The target is an AbrB/MazE/SpoVT family DNA-binding domain-containing protein from bacteria.

Target sequence: MKNEFEDDLIIVPVPPLVAVLLNLEKKKGSSLTEGEVLEARDNAVCIALPKGVCDAIAESRGYNDIDPERAWEEWVEIRSSLQAGSDS

Starting minibinder sequence: SEEIIEELKRRLRKRGANLYFERVTKDGNIIEVELRIERDGEDYYLTVILKKDEFGIYKANSRKLDTKDPENYKIKRIILAYLLKGLNQ

Co-folded model of the target and the binder:
Amino acid sequence: MKNEFEDDLIIVPVPPLVAVLLNLEKKKGSSLTEGEVLEARDNAVCIALPKGVCDAIAESRGYNDIDPERAWEEWVEIRSSLQAGSDS
Amino acid sequence: SEEIIEELKRRLRKRGANLYFERVTKDGNIIEVELRIERDGEDYYLTVILKKDEFGIYKANSRKLDTKDPENYKIKRIILAYLLKGLNQ
Repeated sequence: MKNEFEDDLIIVPVPPLVAVLLNLEKKKGSSLTEGEVLEARDNAVCIALPKGVCDAIAESRGYNDIDPERAWEEWVEIRSSLQAGSDS
Repeated sequence: SEEIIEELKRRLRKRGANLYFERVTKDGNIIEVELRIERDGEDYYLTVILKKDEFGIYKANSRKLDTKDPENYKIKRIILAYLLKGLNQ
């Protein structure tokens, strides 16, 4: 539930942060550090959108983005899942 | 509006932060807002760049604020939301 006085708008990275991080890791050729993940989050261009529009965009594209407030934790989870499924 | 800015300041005070607008400049489609955030006895600085795109929509990025501290990042998100709300009405 949103805060009682911040009712409709959320900050959304454009393009989605998960896409930015995947691309950066591909270009780097190795795992991103926490500093690199947070820097990408901090440098992201953002717009403010009503939650309903954000939900519609996520549905249209078929996935939800990483929560920017938990960017490192969620990225580590994604990366760990990919590594556990491939090699060591 | 002044109402949006006062609400922003009030919300940040609930999180233990005092917000000060140090400088606001506008040059065409670009607005630069320089902010000082006081919390836990420390001063933090944030510069927000708001740029109006070809569709008339302001988008934001920022610099200077160290957001490895999760509270600083949360404060930044609140600031961005209120500034963009005020501009994109």

All structures and binding outcomes here are computed, not measured.

R11E+K85R changes the starting binder, the first baseline, where R11 forms a salt bridge with target E6 and K85 lies against target L9. Predicted binding is, tentatively, unchanged, and the baseline stays. E11 has no lasting contact, while R85 reaches target F5 as well as L9. The bridge may be dispensable, or the new contact may offset its loss.

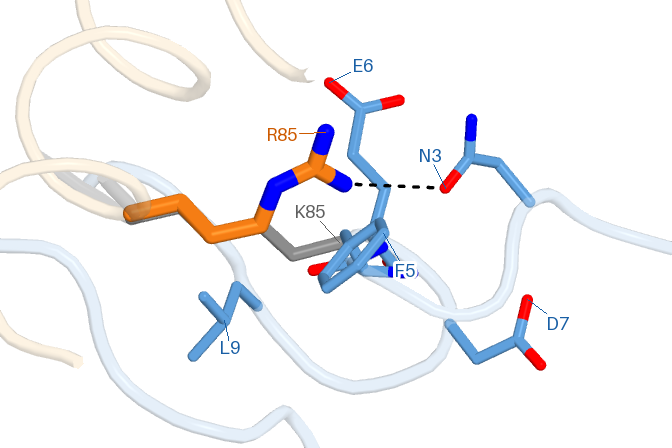
K85R near target F5 and L9, with the old side chain gray, the new one orange and target residues blue. In every panel, a dashed line is a polar contact in that particular model; the discussion ignores those that don't recur across predictions.

Y73N+R77W alters the binder's second helix, where Y73 rests on target R41, P68 and E69, and R77 meets P68 and pairs with E69. Honestly, the prediction looks like a large step backward. No reliable binding arrangement emerges. Asparagine may cover too little of this patch, or tryptophan may crowd it.

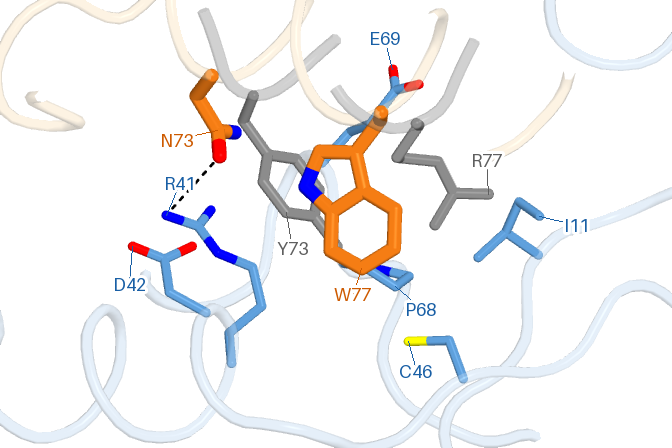
Y73N+R77W near target R41, P68 and E69.

S62D+K76M replaces S62, which grazes target D42, and K76, which forms a salt bridge with D42 and hydrogen-bonds to its backbone. The predicted effect is to weaken binding greatly. The binder cannot be placed with confidence, plausibly because a positive partner disappears just as a negative charge arrives beside the target's aspartate.

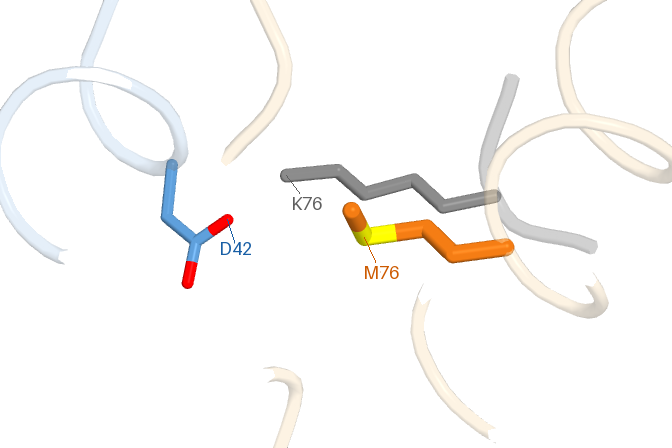
K76M near target D42.

R11K+Y73K puts lysines in place of the bridge to target E6 and the ring on target R41, P68 and E69. This variant is modelled as much the weaker binder, with no dependable placement. Since an earlier variant tolerates losing R11, suspicion falls on the missing ring.

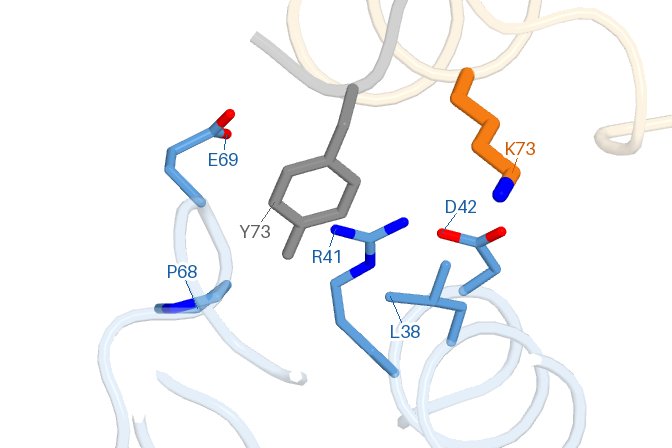
Y73K near target R41, P68 and E69.

N61Y+R77W changes N61, on the binder's fourth strand against target V45, and R77, the partner of target P68 and E69. If these changes were made, binding would be expected to suffer badly. The modelled arrangement is uncertain. Both variants carrying W77 fare poorly, suggesting excess bulk, though neither isolates it.

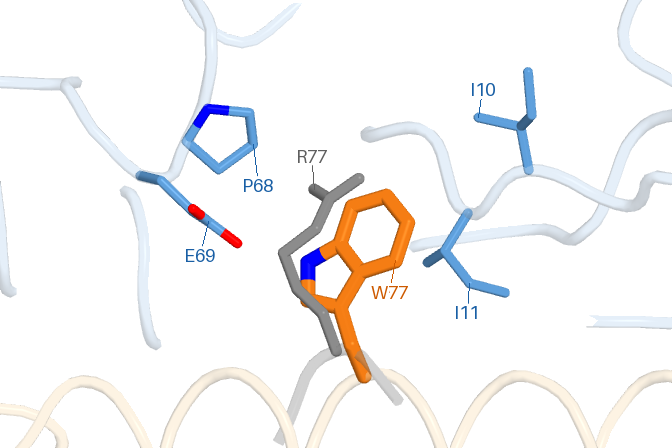
R77W near target I11, P68 and E69.

R77M+L80R replaces the arginine paired with target E69 and the leucine against target I11. Predicted binding is sharply reduced, and no trustworthy complex forms. A charge beside the hydrophobic I11 is a plausible cost, although methionine may contribute.

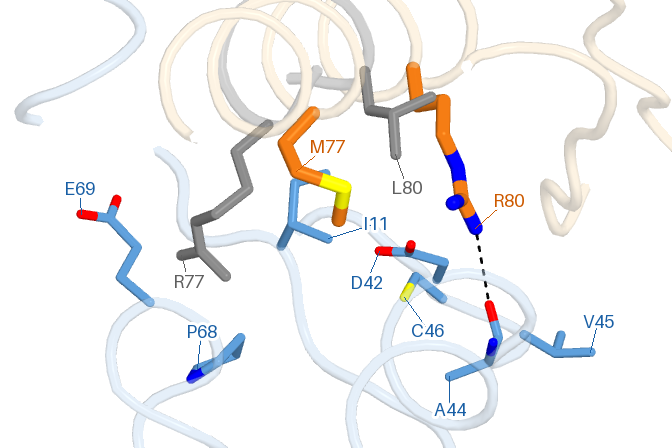
R77M+L80R near target I11, C46 and E69.

A60I+Y82F changes A60, whose backbone hydrogen-bonds to that of target C46, and Y82, which touches target F5. The prediction looks like a step backward. The binder's position becomes uncertain; perhaps a branched side chain hinders the close approach of the strands, but the lost hydroxyl could also matter.

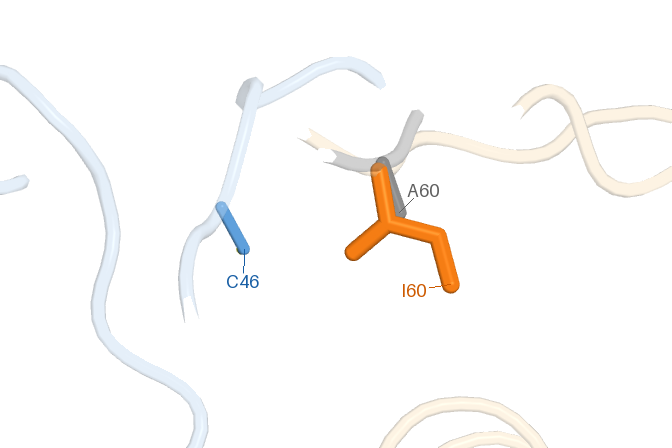
A60I near target C46.

K59I+K76H replaces K59, which lies across target V45 and I47, and K76, the partner of target D42. The computed effect is to weaken binding, leaving no reliable arrangement. Histidine, shorter and mostly uncharged, probably serves D42 poorly, though isoleucine's role is unresolved.

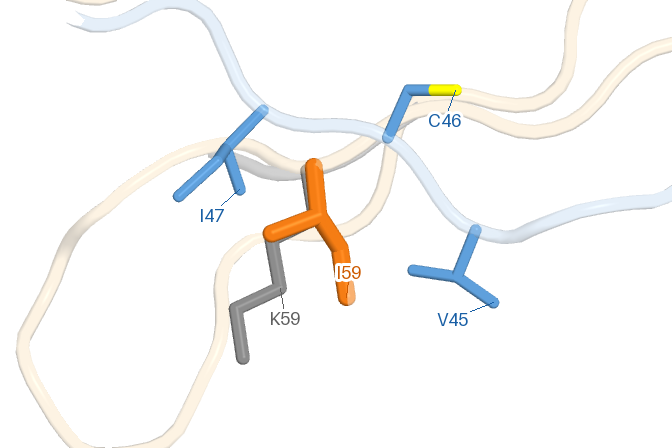
K59I near target V45 and I47.

Y73F+A81L changes the ring on target R41, P68 and E69, and the alanine touching target I11. This variant is predicted to be much the stronger binder and becomes the baseline. F73 keeps the ring's contacts, while L81 spreads across target L9, I10 and I11. Fuller coverage of this hydrophobic strand is a likely explanation, but neither change is tested alone.

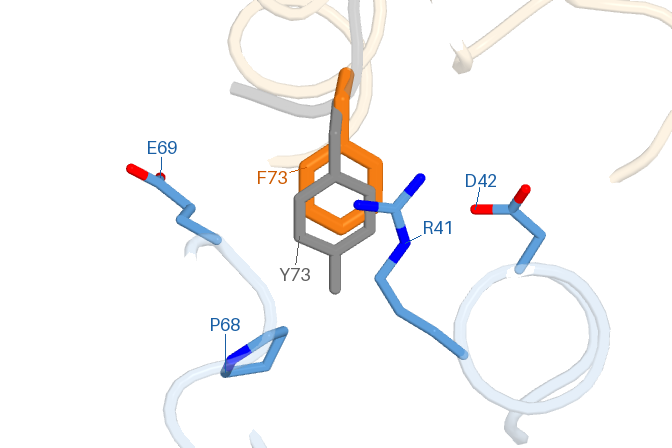
Y73F near target R41, P68 and E69.

L81I+Q89L changes that leucine on target L9, I10 and I11, along with the terminal Q89, which has no persistent contact. With these changes, binding would be expected to fall steeply. I81 loses I10, and L89 finds no partner. Binder T67 and R77 also lose hydrogen bonds to target R41 and I11, and binder K74 leaves target E69. Isoleucine's branching near the backbone may unsettle the helix's fit.

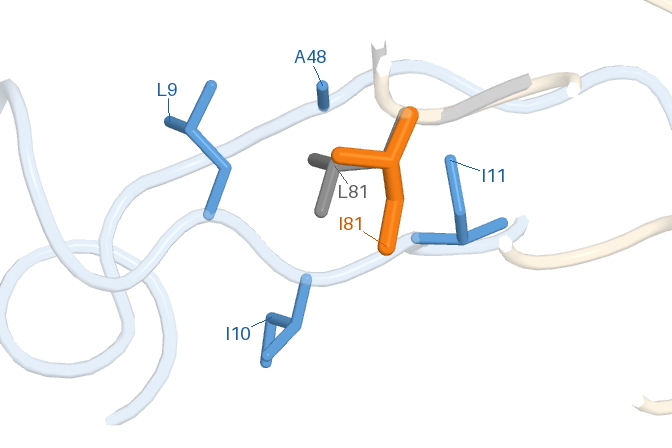
L81I near target L9, I10 and I11.

N61M+K74R replaces N61, against target V45, and K74, against target E69. Predicted binding is, tentatively, unchanged, so the baseline stands. M61 keeps V45 and R74 forms a salt bridge with E69. Binder K76 gains a hydrogen bond to target D42, while binder T67 loses its bond to target R41, so the effects may cancel.

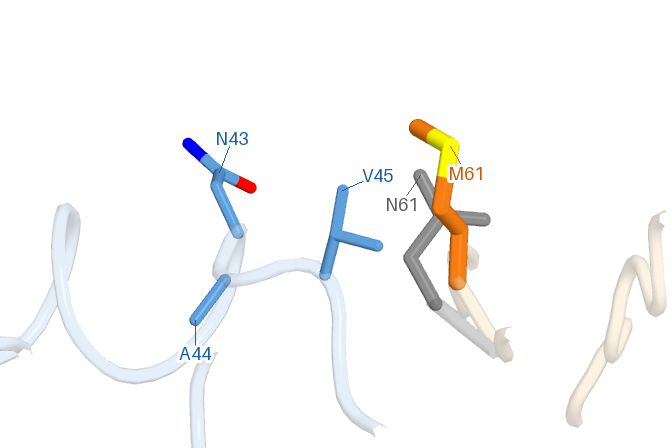
N61M near target V45.

I57L+K76R changes I57, which has no stable contact, and K76, which only brushes target D42 in this baseline. Honestly, the prediction looks like a major setback. L57 grazes target I47, and R76 lies against D42 and hydrogen-bonds to its backbone. Binder T67 also settles against D42, but binder K74 loses its contact with target E69, and binder R77 its salt bridge there. Arginine may improve the local fit at the expense of the neighboring patch.

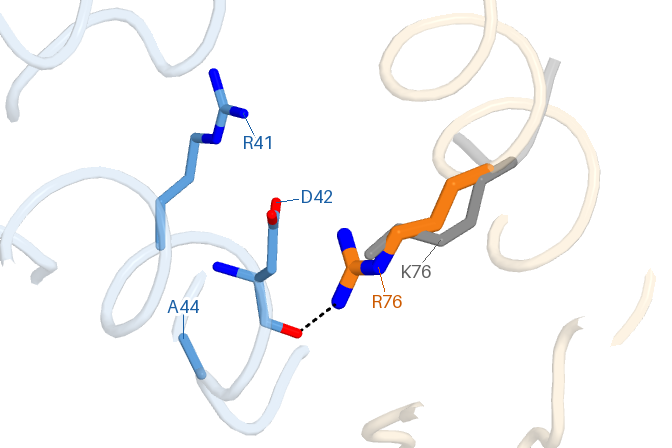
K76R near target R41 and D42.

S62E+Q89F replaces the serine skimming target D42 and the unengaged terminal glutamine. The predicted effect is to weaken binding greatly. E62 still only skims D42, while F89 reaches target L9. As with S62D, repulsion between acids is plausible, though both variants that alter Q89 also fare badly.

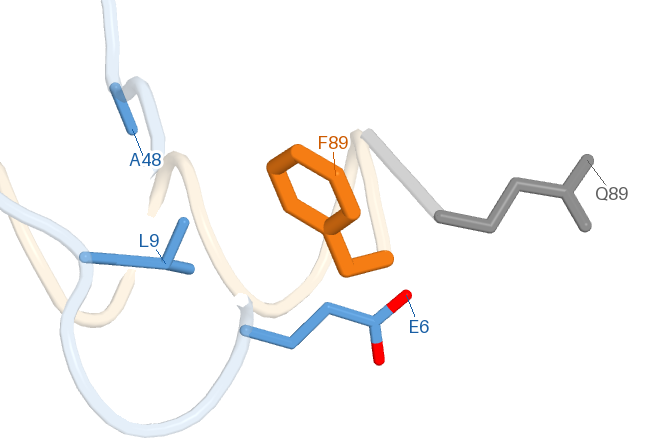
Q89F near target L9.

R77L+L80Y changes L80, on target I11, and R77, which in this baseline touches target I11, P68 and E69, with a hydrogen bond to the I11 backbone and a salt bridge to E69. This variant is modelled as the stronger binder and becomes the baseline. L77 keeps touching I11 and E69 without those polar bonds, Y80 extends from I11 to target C46, and binder K76 gains a hydrogen bond to the backbone of target D42. Broader hydrophobic coverage may outweigh the lost bridge, which is apparently not essential.

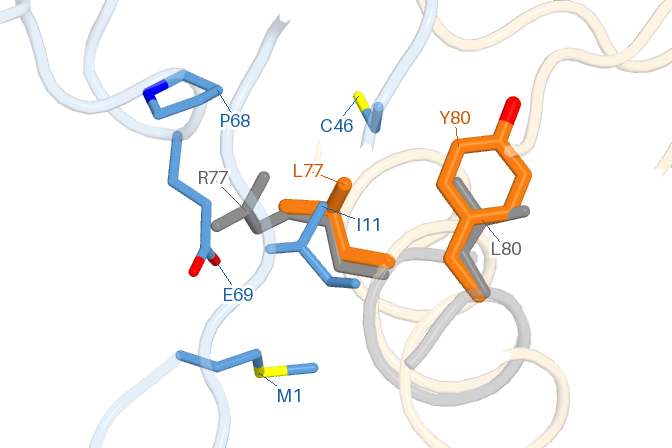
R77L+L80Y near target I11, C46 and E69.

F73A+I78V shortens F73, on target R41, P68 and E69, and I78, which makes no regular target contact. Binding would be expected to suffer severely. A73 only grazes R41, V78 stays unengaged, and the binder shifts position. Together with the asparagine and lysine variants, this suggests that a ring at 73 anchors the interface.

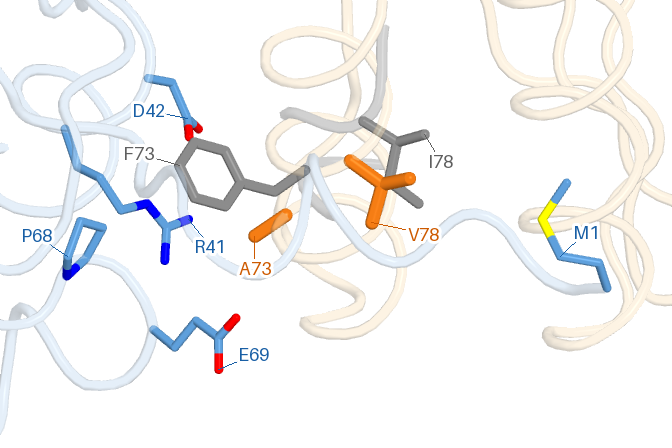
F73A+I78V near target R41, P68 and E69.

N61T+K74R changes N61, against target V45, and K74, now in only light contact with target E69. Predicted binding is, tentatively, unchanged, and neither change is kept. T61 holds V45, R74 again bridges to E69, and binder T67 gains a hydrogen bond to target R41. These additions may be worth little because water competes for exposed polar groups.

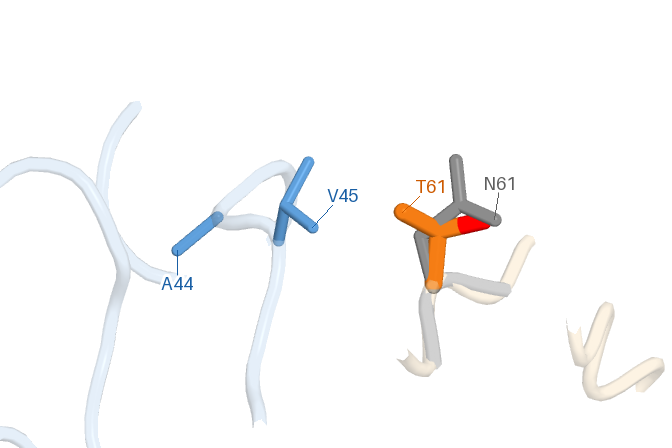
N61T near target V45.

F21I+I78R changes a residue on the binder's first strand and one on its second helix, neither in sustained contact with the target. The prediction looks like a wash, and the baseline stays. Neither new side chain engages the target, which probably explains the indifference.

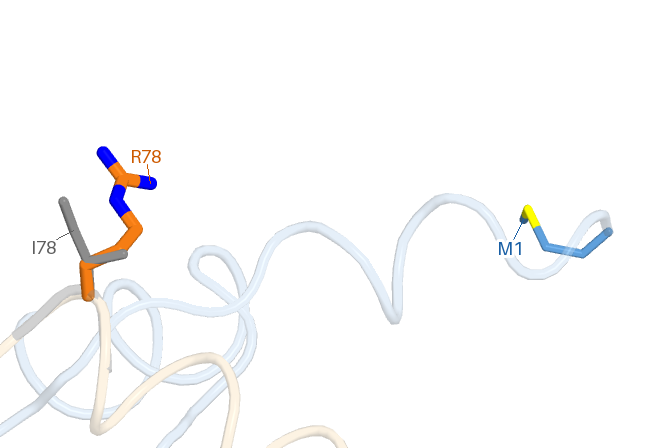
I78R near target M1.

The best design overall carries Y73F+R77L+L80Y+A81L. It is predicted to bind far better than the start, with a confidently modelled interface.

Final sequence: SEEIIEELKRRLRKRGANLYFERVTKDGNIIEVELRIERDGEDYYLTVILKKDEFGIYKANSRKLDTKDPENFKIKLIIYLYLLKGLNQ

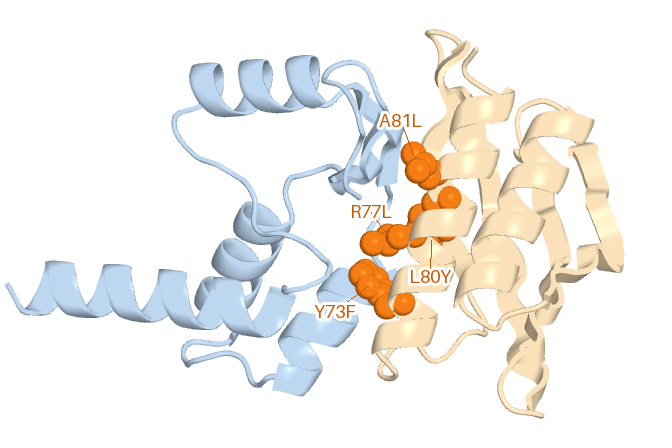
The whole final complex, with the target pale blue, the binder pale orange and side chains that differ from the start as orange spheres.

The predictions favor a binder that pairs a strand with the target and lays a hydrophobic helix face alongside. On the strand, binder A60 hydrogen-bonds to the backbone of target C46, while binder I57, K59 and N61 cover target V45 and I47; position 61 also accepts methionine or threonine. On the helix, the favored arrangement is an aromatic ring at 73 against target R41, P68 and E69, with leucines at 77 and 81 and tyrosine at 80 surrounding target I11. Binder L84 and K85 extend the coverage to target I47, A48 and L9. Target D42 appears best served by binder T67 and a lysine at 76.

Added salt bridges to target E69 bring no clear predicted gain. Although changes always come in pairs, leaving individual blame uncertain, the predictions argue against losing the ring at 73, replacing K76, placing an acid at 62, tryptophan at 77 or arginine at 80, and using isoleucine at 60 or 81.